# Substitutions in an antibody Fv directed at ThiS

The target was the thiamine biosynthesis protein ThiS from a Chloroflexota bacterium.

Target sequence: MLMKIKVNGKTQSFDQSVSISDLINHIKLSNTSIAIALNGKIIHQNEYHNTKLKNMDSVEIVRPVGGG

Starting Fv, with the heavy and light chains each numbered sequentially: VH: EVQLQQFGAELVKPGASVKISCKASGYTFTDNLMDWVKQSHGKSLEWIGDINPGIGRAVYNQKFKGKATLTVDKSSSTAYMELRSLTSEDTAIYYCAREEDDALDHWGQGTSVTVSS VL: DIVMTQSPSSLSVSAGEKVTMSCKSSQSLLFPPEGEIDLAWYQQKPGQPPKLLISGASTRASGVPDRFTGSGSGTDFTLTISSVQAEDLAVYYCQNSLDLPLTFGAGTKLELK

A model of the two together, with the target as the first chain:
């Protein structure tokens, strides 16, 4: 099963289903303060491991700058 | 400027393996997926797979699973493709190409692989 | 797999003429979350690798002359060369960049009379 998603507008390819937690680990952002939107909807950190990505999903990952 | 350097020709026997290289320069190697594409004489282009050079994860077209293996060496900014169990159907030109903005924006010159008995 | 169908297979035209070639996909190439169209065009001259001309169905790559125009949406796409020049002799390929495996059309060969 092939899956293609966009992360901050850039393509990532997978041969299996992955969660948002898995994605964060794959791109080495584990233990980093971030905010995530999946297809324009904010996903809260306690939902990362339960949120599975689907083919053609769009993920936006940002670091908060104003709380600093 | 972005450049992808490939060497021009490999002559190999059926049943053997070949490993071809693609050396990248002019950009941060780990920022972009690297794609591999096959072009047989008189035929269109076929996508083999891609690899994320930052983490080494490769994804393959089902047609090429078991045939191709994609790897990278981050220290030399070089991508590799190994083709195993070669047959005459593997005779083709093989390109590496950088993926950017949902397109293959830079291509290597290609490596011609000829499988002969 | 998304099938890409190009027509015609070849064109023979005089320098300065306008040419139009067609690319049709078996499925929409619209990327729903962002509304972009994931279709690319490549030019391949004899003895050379393909070169990116157009991404996103209509965005010219850096250094590509204004005479090259990509258009279309959904499943029907067009590459137009407004005034063909000698250096435009090539095979032109369209490519699905929406879904894996990435797939290419069979090409349209452009020749000068």
């Amino acid at each position: 099963m092939l899956m293609k998603i966009k992360v901050n507008g850039k393509t990532q390819s997978f041969d299996q289903s992955v969660s948002i937690s898995d994605l964060i680990n794959h791109i080495k952002l584990s233990n980093t303060s971030i905010a995530i939107a999946l297809n324009g909807k904010i996903i809260h950190q306690n939902e990362y491991h339960n949120t599975k990505l689907k083919n053609m999903d769009s993920v936006e990952i940002v670091r908060p700058v104003g709380g600093g | 400027e972005v450049q992808l350097q490939q060497f021009g020709a490999e002559l190999v026997k059926p049943g053997a393996s070949v490993k071809i290289s693609c050396k990248a320069s002019g950009y941060t190697f780990t920022d972009n997926l690297m794609d591999w594409v096959k072009q047989s004489h008189g035929k269109s282009l076929e996508w083999i797979g891609d690899i994320n050079p930052g983490i080494g994860r490769a994804v393959y077209n089902q047609k090429f699973k078991g045939k191709a293996t994609l790897t990278v060496d981050k220290s030399s900014s070089t991508a590799y493709m190994e083709l195993r169990s070669l047959t005459s159907e593997d005779t083709a030109i093989y390109y590496c190409a950088r993926e950017e903005d949902d397109a293959l924006d830079h291509w290597g010159q290609g490596t011609s692989v000829t499988v002969s008995s | 797999d998304i099938v890409m169908t190009q027509s015609p297979s070849s064109l023979s035209v005089s320098a300065g003429e306008k040419v139009t070639m067609s690319c049709k996909s078996s499925q929409s190439l619209l990327f729903p979350p962002e509304g972009e169209i994931d279709l690319a065009w490549y030019q391949q001259k004899p003895g050379q690798p393909p070169k990116l001309l157009i991404s996103g169905a209509s965005t010219r790559a850096s250094g590509v002359p204004d005479r090259f125009t990509g258009s279309g949406s959904g499943t029907d796409f067009t590459l137009t060369i407004s005034s063909v020049q000698a250096e435009d002799l090539a095979v032109y390929y369209c490519q699905n960049s929406l879904d894996l495996p990435l797939t290419f059309g069979a090409g349209t060969k452009l020749e000068l009379k």

All structures and binding effects described here were predicted by computation, not measured in the laboratory.

## Heavy I55V/A58R

In CDR-H2, heavy Ile55 rested against the target's helical His26, while heavy Ala58 only grazed target Asp15. The I55V/A58R mutant was set against the starting design, the first template, and its predicted binding was inferior. Val55, one carbon shorter, nearly lost contact with His26, and Arg58 formed no salt bridge with Asp15. The lost packing was a plausible cause, although the two substitutions were not separated.

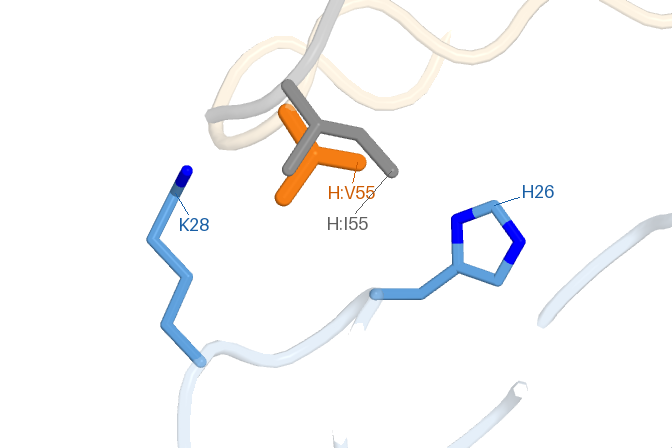
Heavy I55V near target His26 and Lys28, with the old side chain in gray, the new one in orange and target residues in blue. Throughout, dashed lines are the polar contacts of just the one model drawn; the discussion ignores those that don't recur across predictions.

## Light E36Q

Light Glu36, in CDR-L1, formed a salt bridge with target Lys6. The computed verdict on E36Q was an equivalent binder, and the template was retained. Neutral Gln36 made only marginal contact with the lysine. The bridge was probably dispensable because light Asp38 and heavy Asp102 also paired with Lys6.

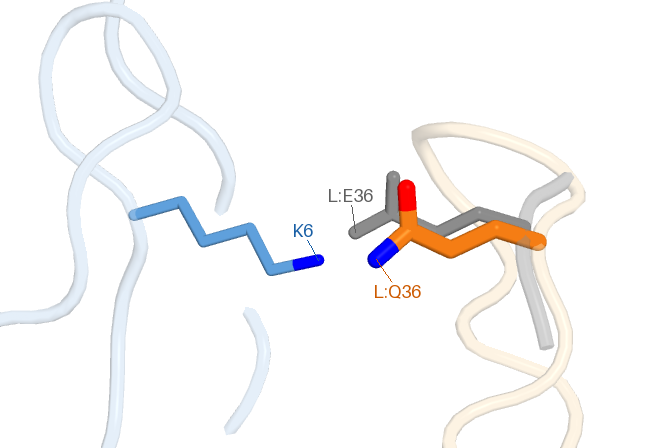
Light E36Q beside target Lys6.

## Heavy V59M

Heavy Val59, in CDR-H2, packed against the target's strand residues Ser13 and Phe14. Incorporating V59M was predicted to reduce affinity sharply. The mutant could not be placed reliably on the target, which suggested that the long methionine side chain did not fit where compact valine had.

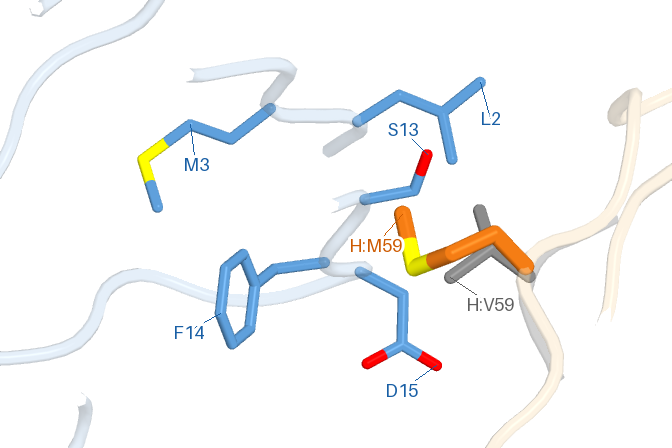
Heavy V59M laid onto the template's pose, with target Leu2, Ser13 and Phe14.

## Light P101L

Light Pro101, in CDR-L3, lay at the very edge of contact with target Leu2. P101L was annotated as strongly affinity-lowering in the prediction, and no dependable complex emerged. So faint a contact did not explain the loss. Proline restricts the backbone, and it may have held the loop in shape for its neighbors.

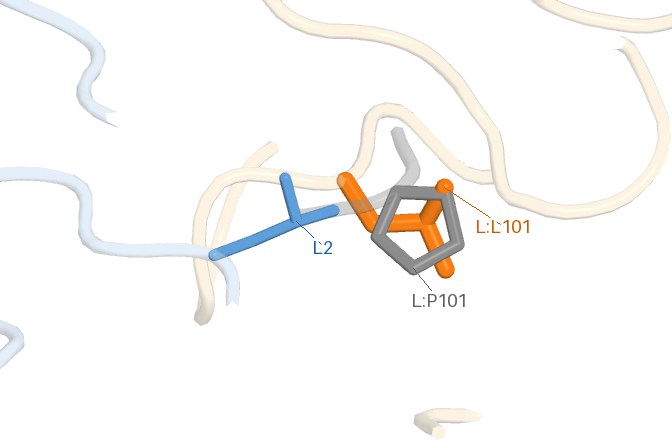
Light P101L laid onto the template's pose, near target Leu2.

## Light L100V

Light Leu100, also in CDR-L3, packed against target Leu2 and Lys4. Compared with the template, the L100V mutant showed far inferior predicted binding, and its position on the target was uncertain. Valine is hydrophobic but shorter and branched closer to the backbone, so it probably could not reproduce leucine's fit.

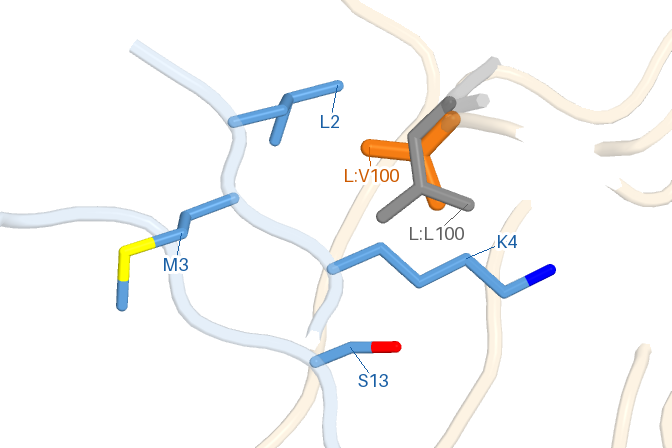
Light L100V laid onto the template's pose, with target Leu2, Lys4 and Ser13.

## Heavy A58G

Heavy Ala58 had only a glancing contact with target Asp15. The modelled verdict on A58G was an equivalent binder, so alanine stayed. Gly58 remained just as peripheral, suggesting that the methyl group contributed little.

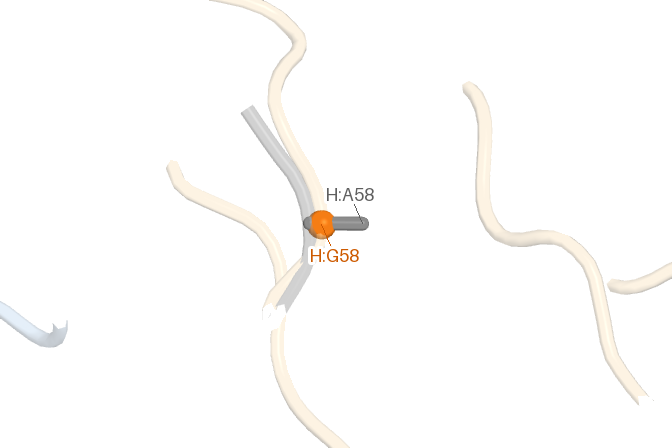
Heavy A58G, with no target residue close enough to be drawn.

## Heavy D31W

Heavy Asp31, in CDR-H1, scarcely reached target Lys10. Incorporating D31W was expected to reduce affinity greatly, and the model gave no trustworthy binding arrangement. Tryptophan's bulk or the loss of negative charge near the lysine might have been responsible, but the contacts did not settle the matter.

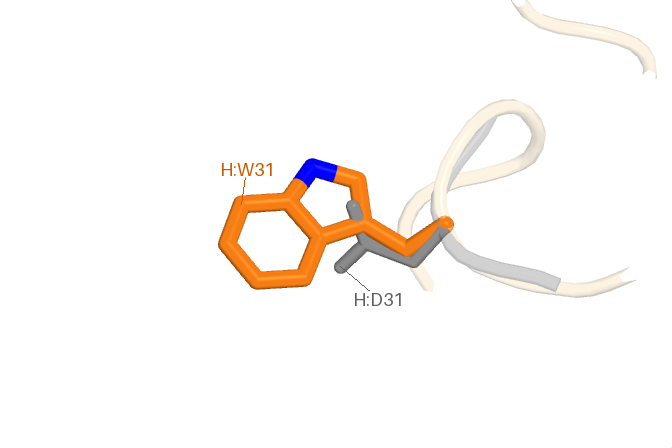
Heavy D31W laid onto the template's pose, with no target residue close enough to be drawn.

## Heavy V59L

This substitution added one carbon to heavy Val59, which lay against target Ser13 and Phe14. The prediction classed V59L as strongly affinity-lowering, with no well-defined complex. Since leucine and methionine both preserve hydrophobic character, the constraint here appeared to be size and shape.

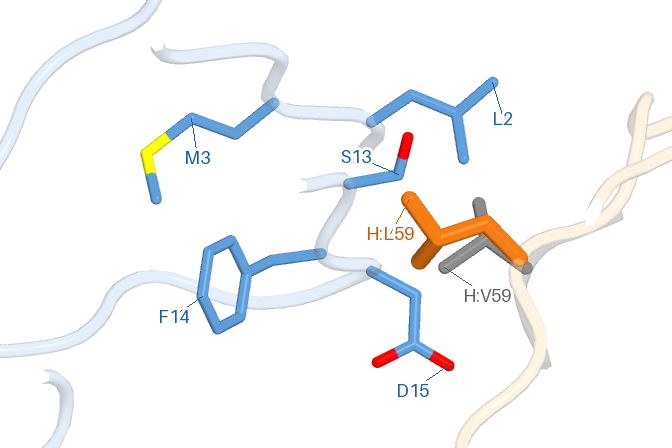
Heavy V59L laid onto the template's pose, with target Leu2, Ser13 and Phe14.

## Heavy D102T

Heavy Asp102, in CDR-H3, formed salt bridges with target Lys4 and Lys6 and a hydrogen bond with target Thr11. When the D102T mutant was set against the template, its predicted binding was essentially indistinguishable, and it was not adopted. Thr102 gave up those polar interactions and simply packed against Lys6. The charge was apparently not essential, perhaps because exposed salt bridges do little more than repay the cost of displacing water.

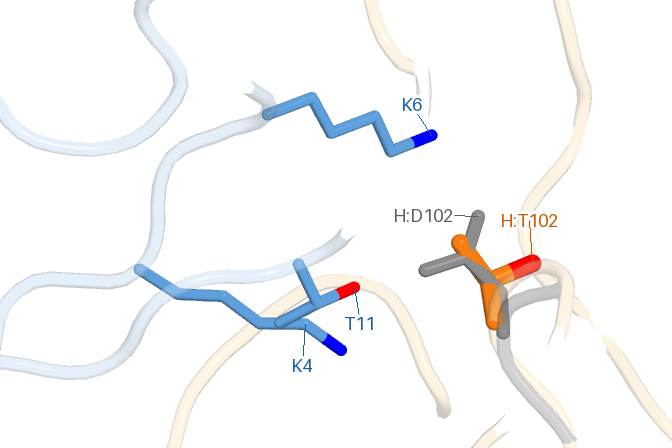
Heavy D102T among target Lys4, Lys6 and Thr11.

## Heavy G54L/light L102Y

Heavy Gly54, in CDR-H2, lay just within reach of target Lys28, and light Leu102, in CDR-L3, only brushed target Lys4. The computed verdict on G54L/L102Y was an improved binder, and this mutant became the template.

Leu54 packed against Lys28, while Tyr102 both packed against Lys4 and hydrogen-bonded to it. Light Leu98 also gained a backbone hydrogen bond to Lys4. Lysine offers a hydrocarbon stem for packing and an amino group for hydrogen bonding, so both new side chains suited their partners. Neither could be credited alone.

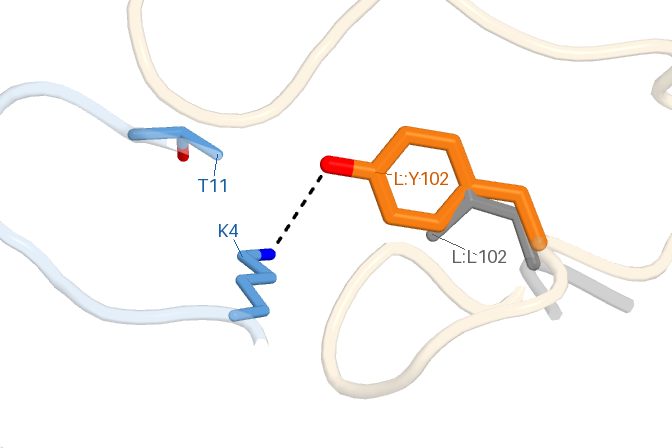
Light L102Y with target Lys4 and Thr11.

## Light L100D

Light Leu100 supplied nonpolar packing against target Leu2 and Lys4. Incorporating L100D was predicted to reduce affinity severely, and no reliable pose was obtained. Although aspartate might in principle have paired with Lys4, it was short and charged, and probably a poor replacement for leucine beside Leu2.

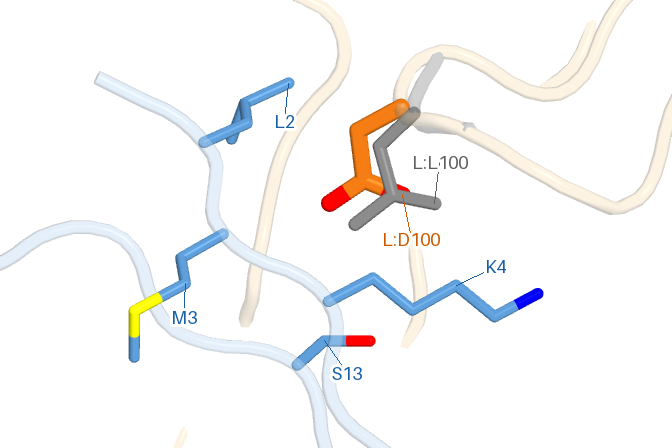
Light L100D laid onto the template's pose, with target Leu2, Lys4 and Ser13.

## Light L100Y

Here an aromatic ring replaced light Leu100 against target Leu2 and Lys4. L100Y was annotated as strongly affinity-lowering in the model.

Tyr100 kept both contacts and reached target Ser13, but CDR-H2 changed partners. Heavy Arg57 lost its hydrogen bonds to target Gln12 and the Ser13 backbone, along with its packing on Phe14. It gained a salt bridge with target Asp15, and heavy Val59 gained contact with Leu2. The larger ring seemed to have disturbed the fit along the target strand. Together with valine and aspartate, it pointed to a site closely matched to leucine.

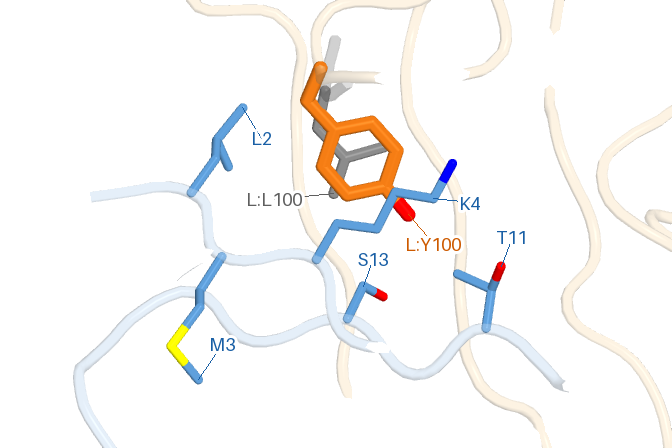
Light L100Y with target Leu2, Lys4, Thr11 and Ser13.

## Heavy V59W/light P33T

Heavy Val59 packed against target Ser13 and Phe14, and light Pro33, in CDR-L1, against target Ser58. Beside the template, the V59W/P33T mutant was far inferior in predicted binding and had no convincing placement. Crowding by tryptophan would have been consistent with the methionine and leucine results, but the effect of P33T was not isolated.

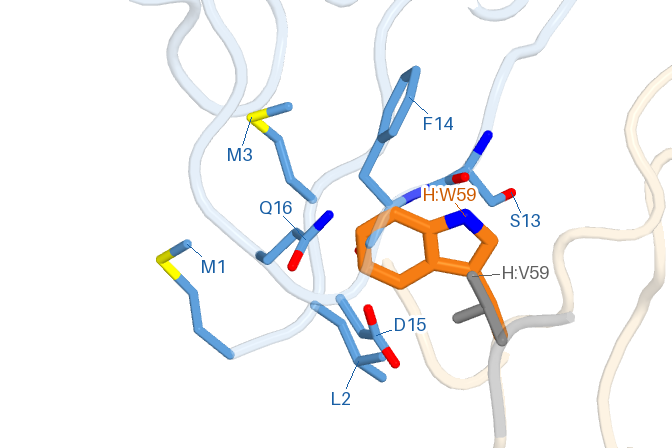
Heavy V59W laid onto the template's pose, with target Leu2, Ser13, Phe14 and Asp15.

## Heavy D102W

Heavy Asp102 paired with target Lys4 and Lys6 and hydrogen-bonded to target Thr11. The predicted verdict on D102W was a greatly impaired binder, whose complex could not be modelled with confidence. Threonine had removed the same charge without apparent cost, so the bulk of the indole ring was the likelier cause.

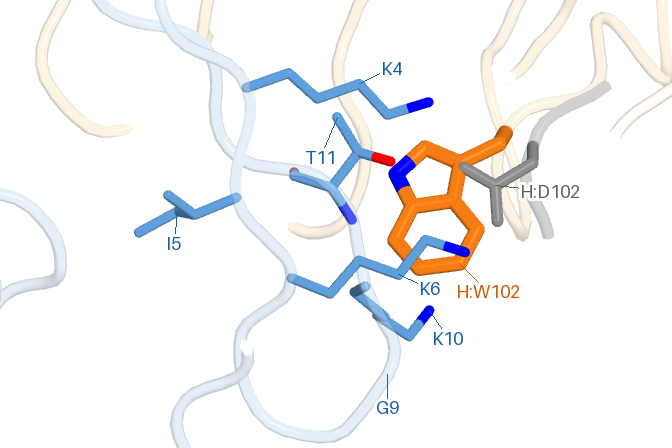
Heavy D102W laid onto the template's pose, with target Lys4, Lys6, Lys10 and Thr11.

## Light E34D

Light Glu34, in CDR-L1, hydrogen-bonded to target Ser58. Incorporating E34D was predicted to boost affinity, and the substitution was carried into the template. The shorter Asp34 exchanged that hydrogen bond for a salt bridge with target Lys6, while light Glu36 lost its own bridge to the lysine. Aspartate may have positioned the charge more favorably, but this exchange of partners did not fully explain the gain.

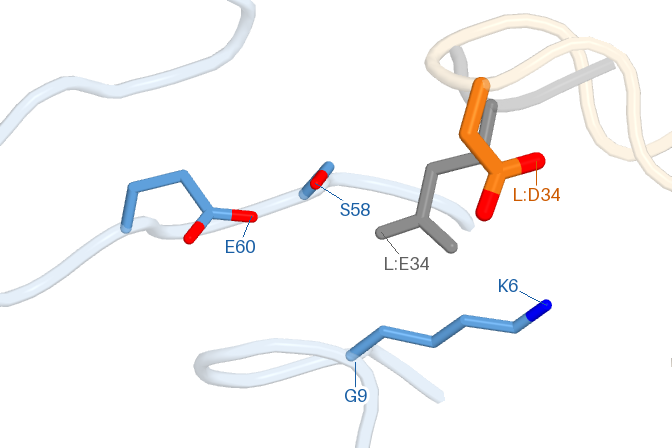
Light E34D with target Lys6, Ser58 and Glu60.

## Light F31W

Light Phe31, in CDR-L1, packed against target Lys6, Met56 and Ser58. F31W was annotated as affinity-enhancing in the prediction and joined the template.

Trp31 spread across target Lys4, Ile5, Lys6 and Met56 and hydrogen-bonded to Ser58, an interaction that phenylalanine's side chain cannot make. Light Pro32 also came to rest against Met56. The broader ring and its polar nitrogen probably outweighed the accompanying loss of the salt bridge between light Asp34 and Lys6.

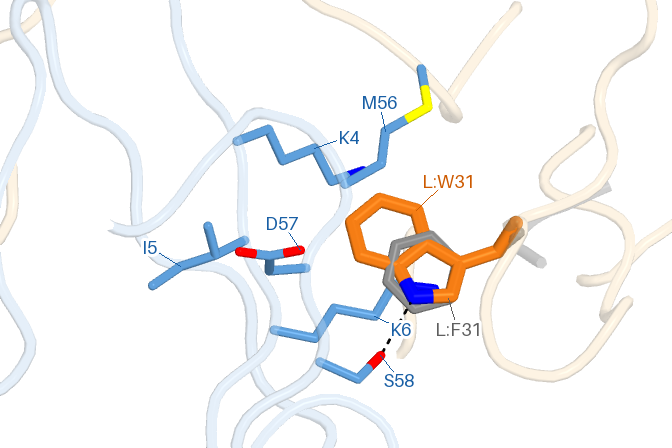
Light F31W with target Lys4, Ile5, Lys6, Met56 and Ser58.

## The final design

The best design combined heavy G54L with light F31W, E34D and L102Y. It was predicted to bind far better than the starting Fv, with a confidently modelled interface.

Final sequence: VH: EVQLQQFGAELVKPGASVKISCKASGYTFTDNLMDWVKQSHGKSLEWIGDINPLIGRAVYNQKFKGKATLTVDKSSSTAYMELRSLTSEDTAIYYCAREEDDALDHWGQGTSVTVSS VL: DIVMTQSPSSLSVSAGEKVTMSCKSSQSLLWPPDGEIDLAWYQQKPGQPPKLLISGASTRASGVPDRFTGSGSGTDFTLTISSVQAEDLAVYYCQNSLDLPYTFGAGTKLELK

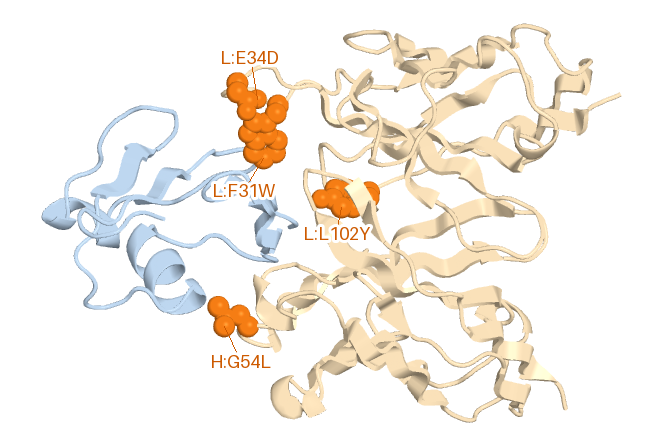
The whole final complex, with the target in pale blue, the binder in pale orange and the side chains that differ from the start as orange spheres.

## What the predictions favored against ThiS

The target's Lys4 and Lys6 strand and its Met56 to Ser58 loop favored aromatic side chains able to both pack and hydrogen-bond. Light Trp31 was the clearest case. Light Tyr102 played a similar role at Lys4, though it was tested only together with heavy Leu54. That leucine and heavy Ile55 supplied aliphatic packing against target His26, Ile27 and Lys28.

Acidic residues complemented the target's lysines, with light Asp38 at Lys6, heavy Asp102 at Lys4 and Lys6, and heavy Glu100 at Lys10. Individual charges could be spared, however, as at light position 36 and heavy position 102. Aspartate was preferred to glutamate at light position 34, even though its salt bridge did not persist.

The predictions favored keeping light Leu100 against target Leu2 and Lys4, light Pro101 beside it, and compact heavy Val59 against target Ser13 and Phe14. They also appeared to favor preserving the hold of heavy Arg57 on that strand. They argued against longer side chains at heavy position 59, against shorter, charged or aromatic ones at light position 100, and against tryptophan at heavy positions 31 and 102.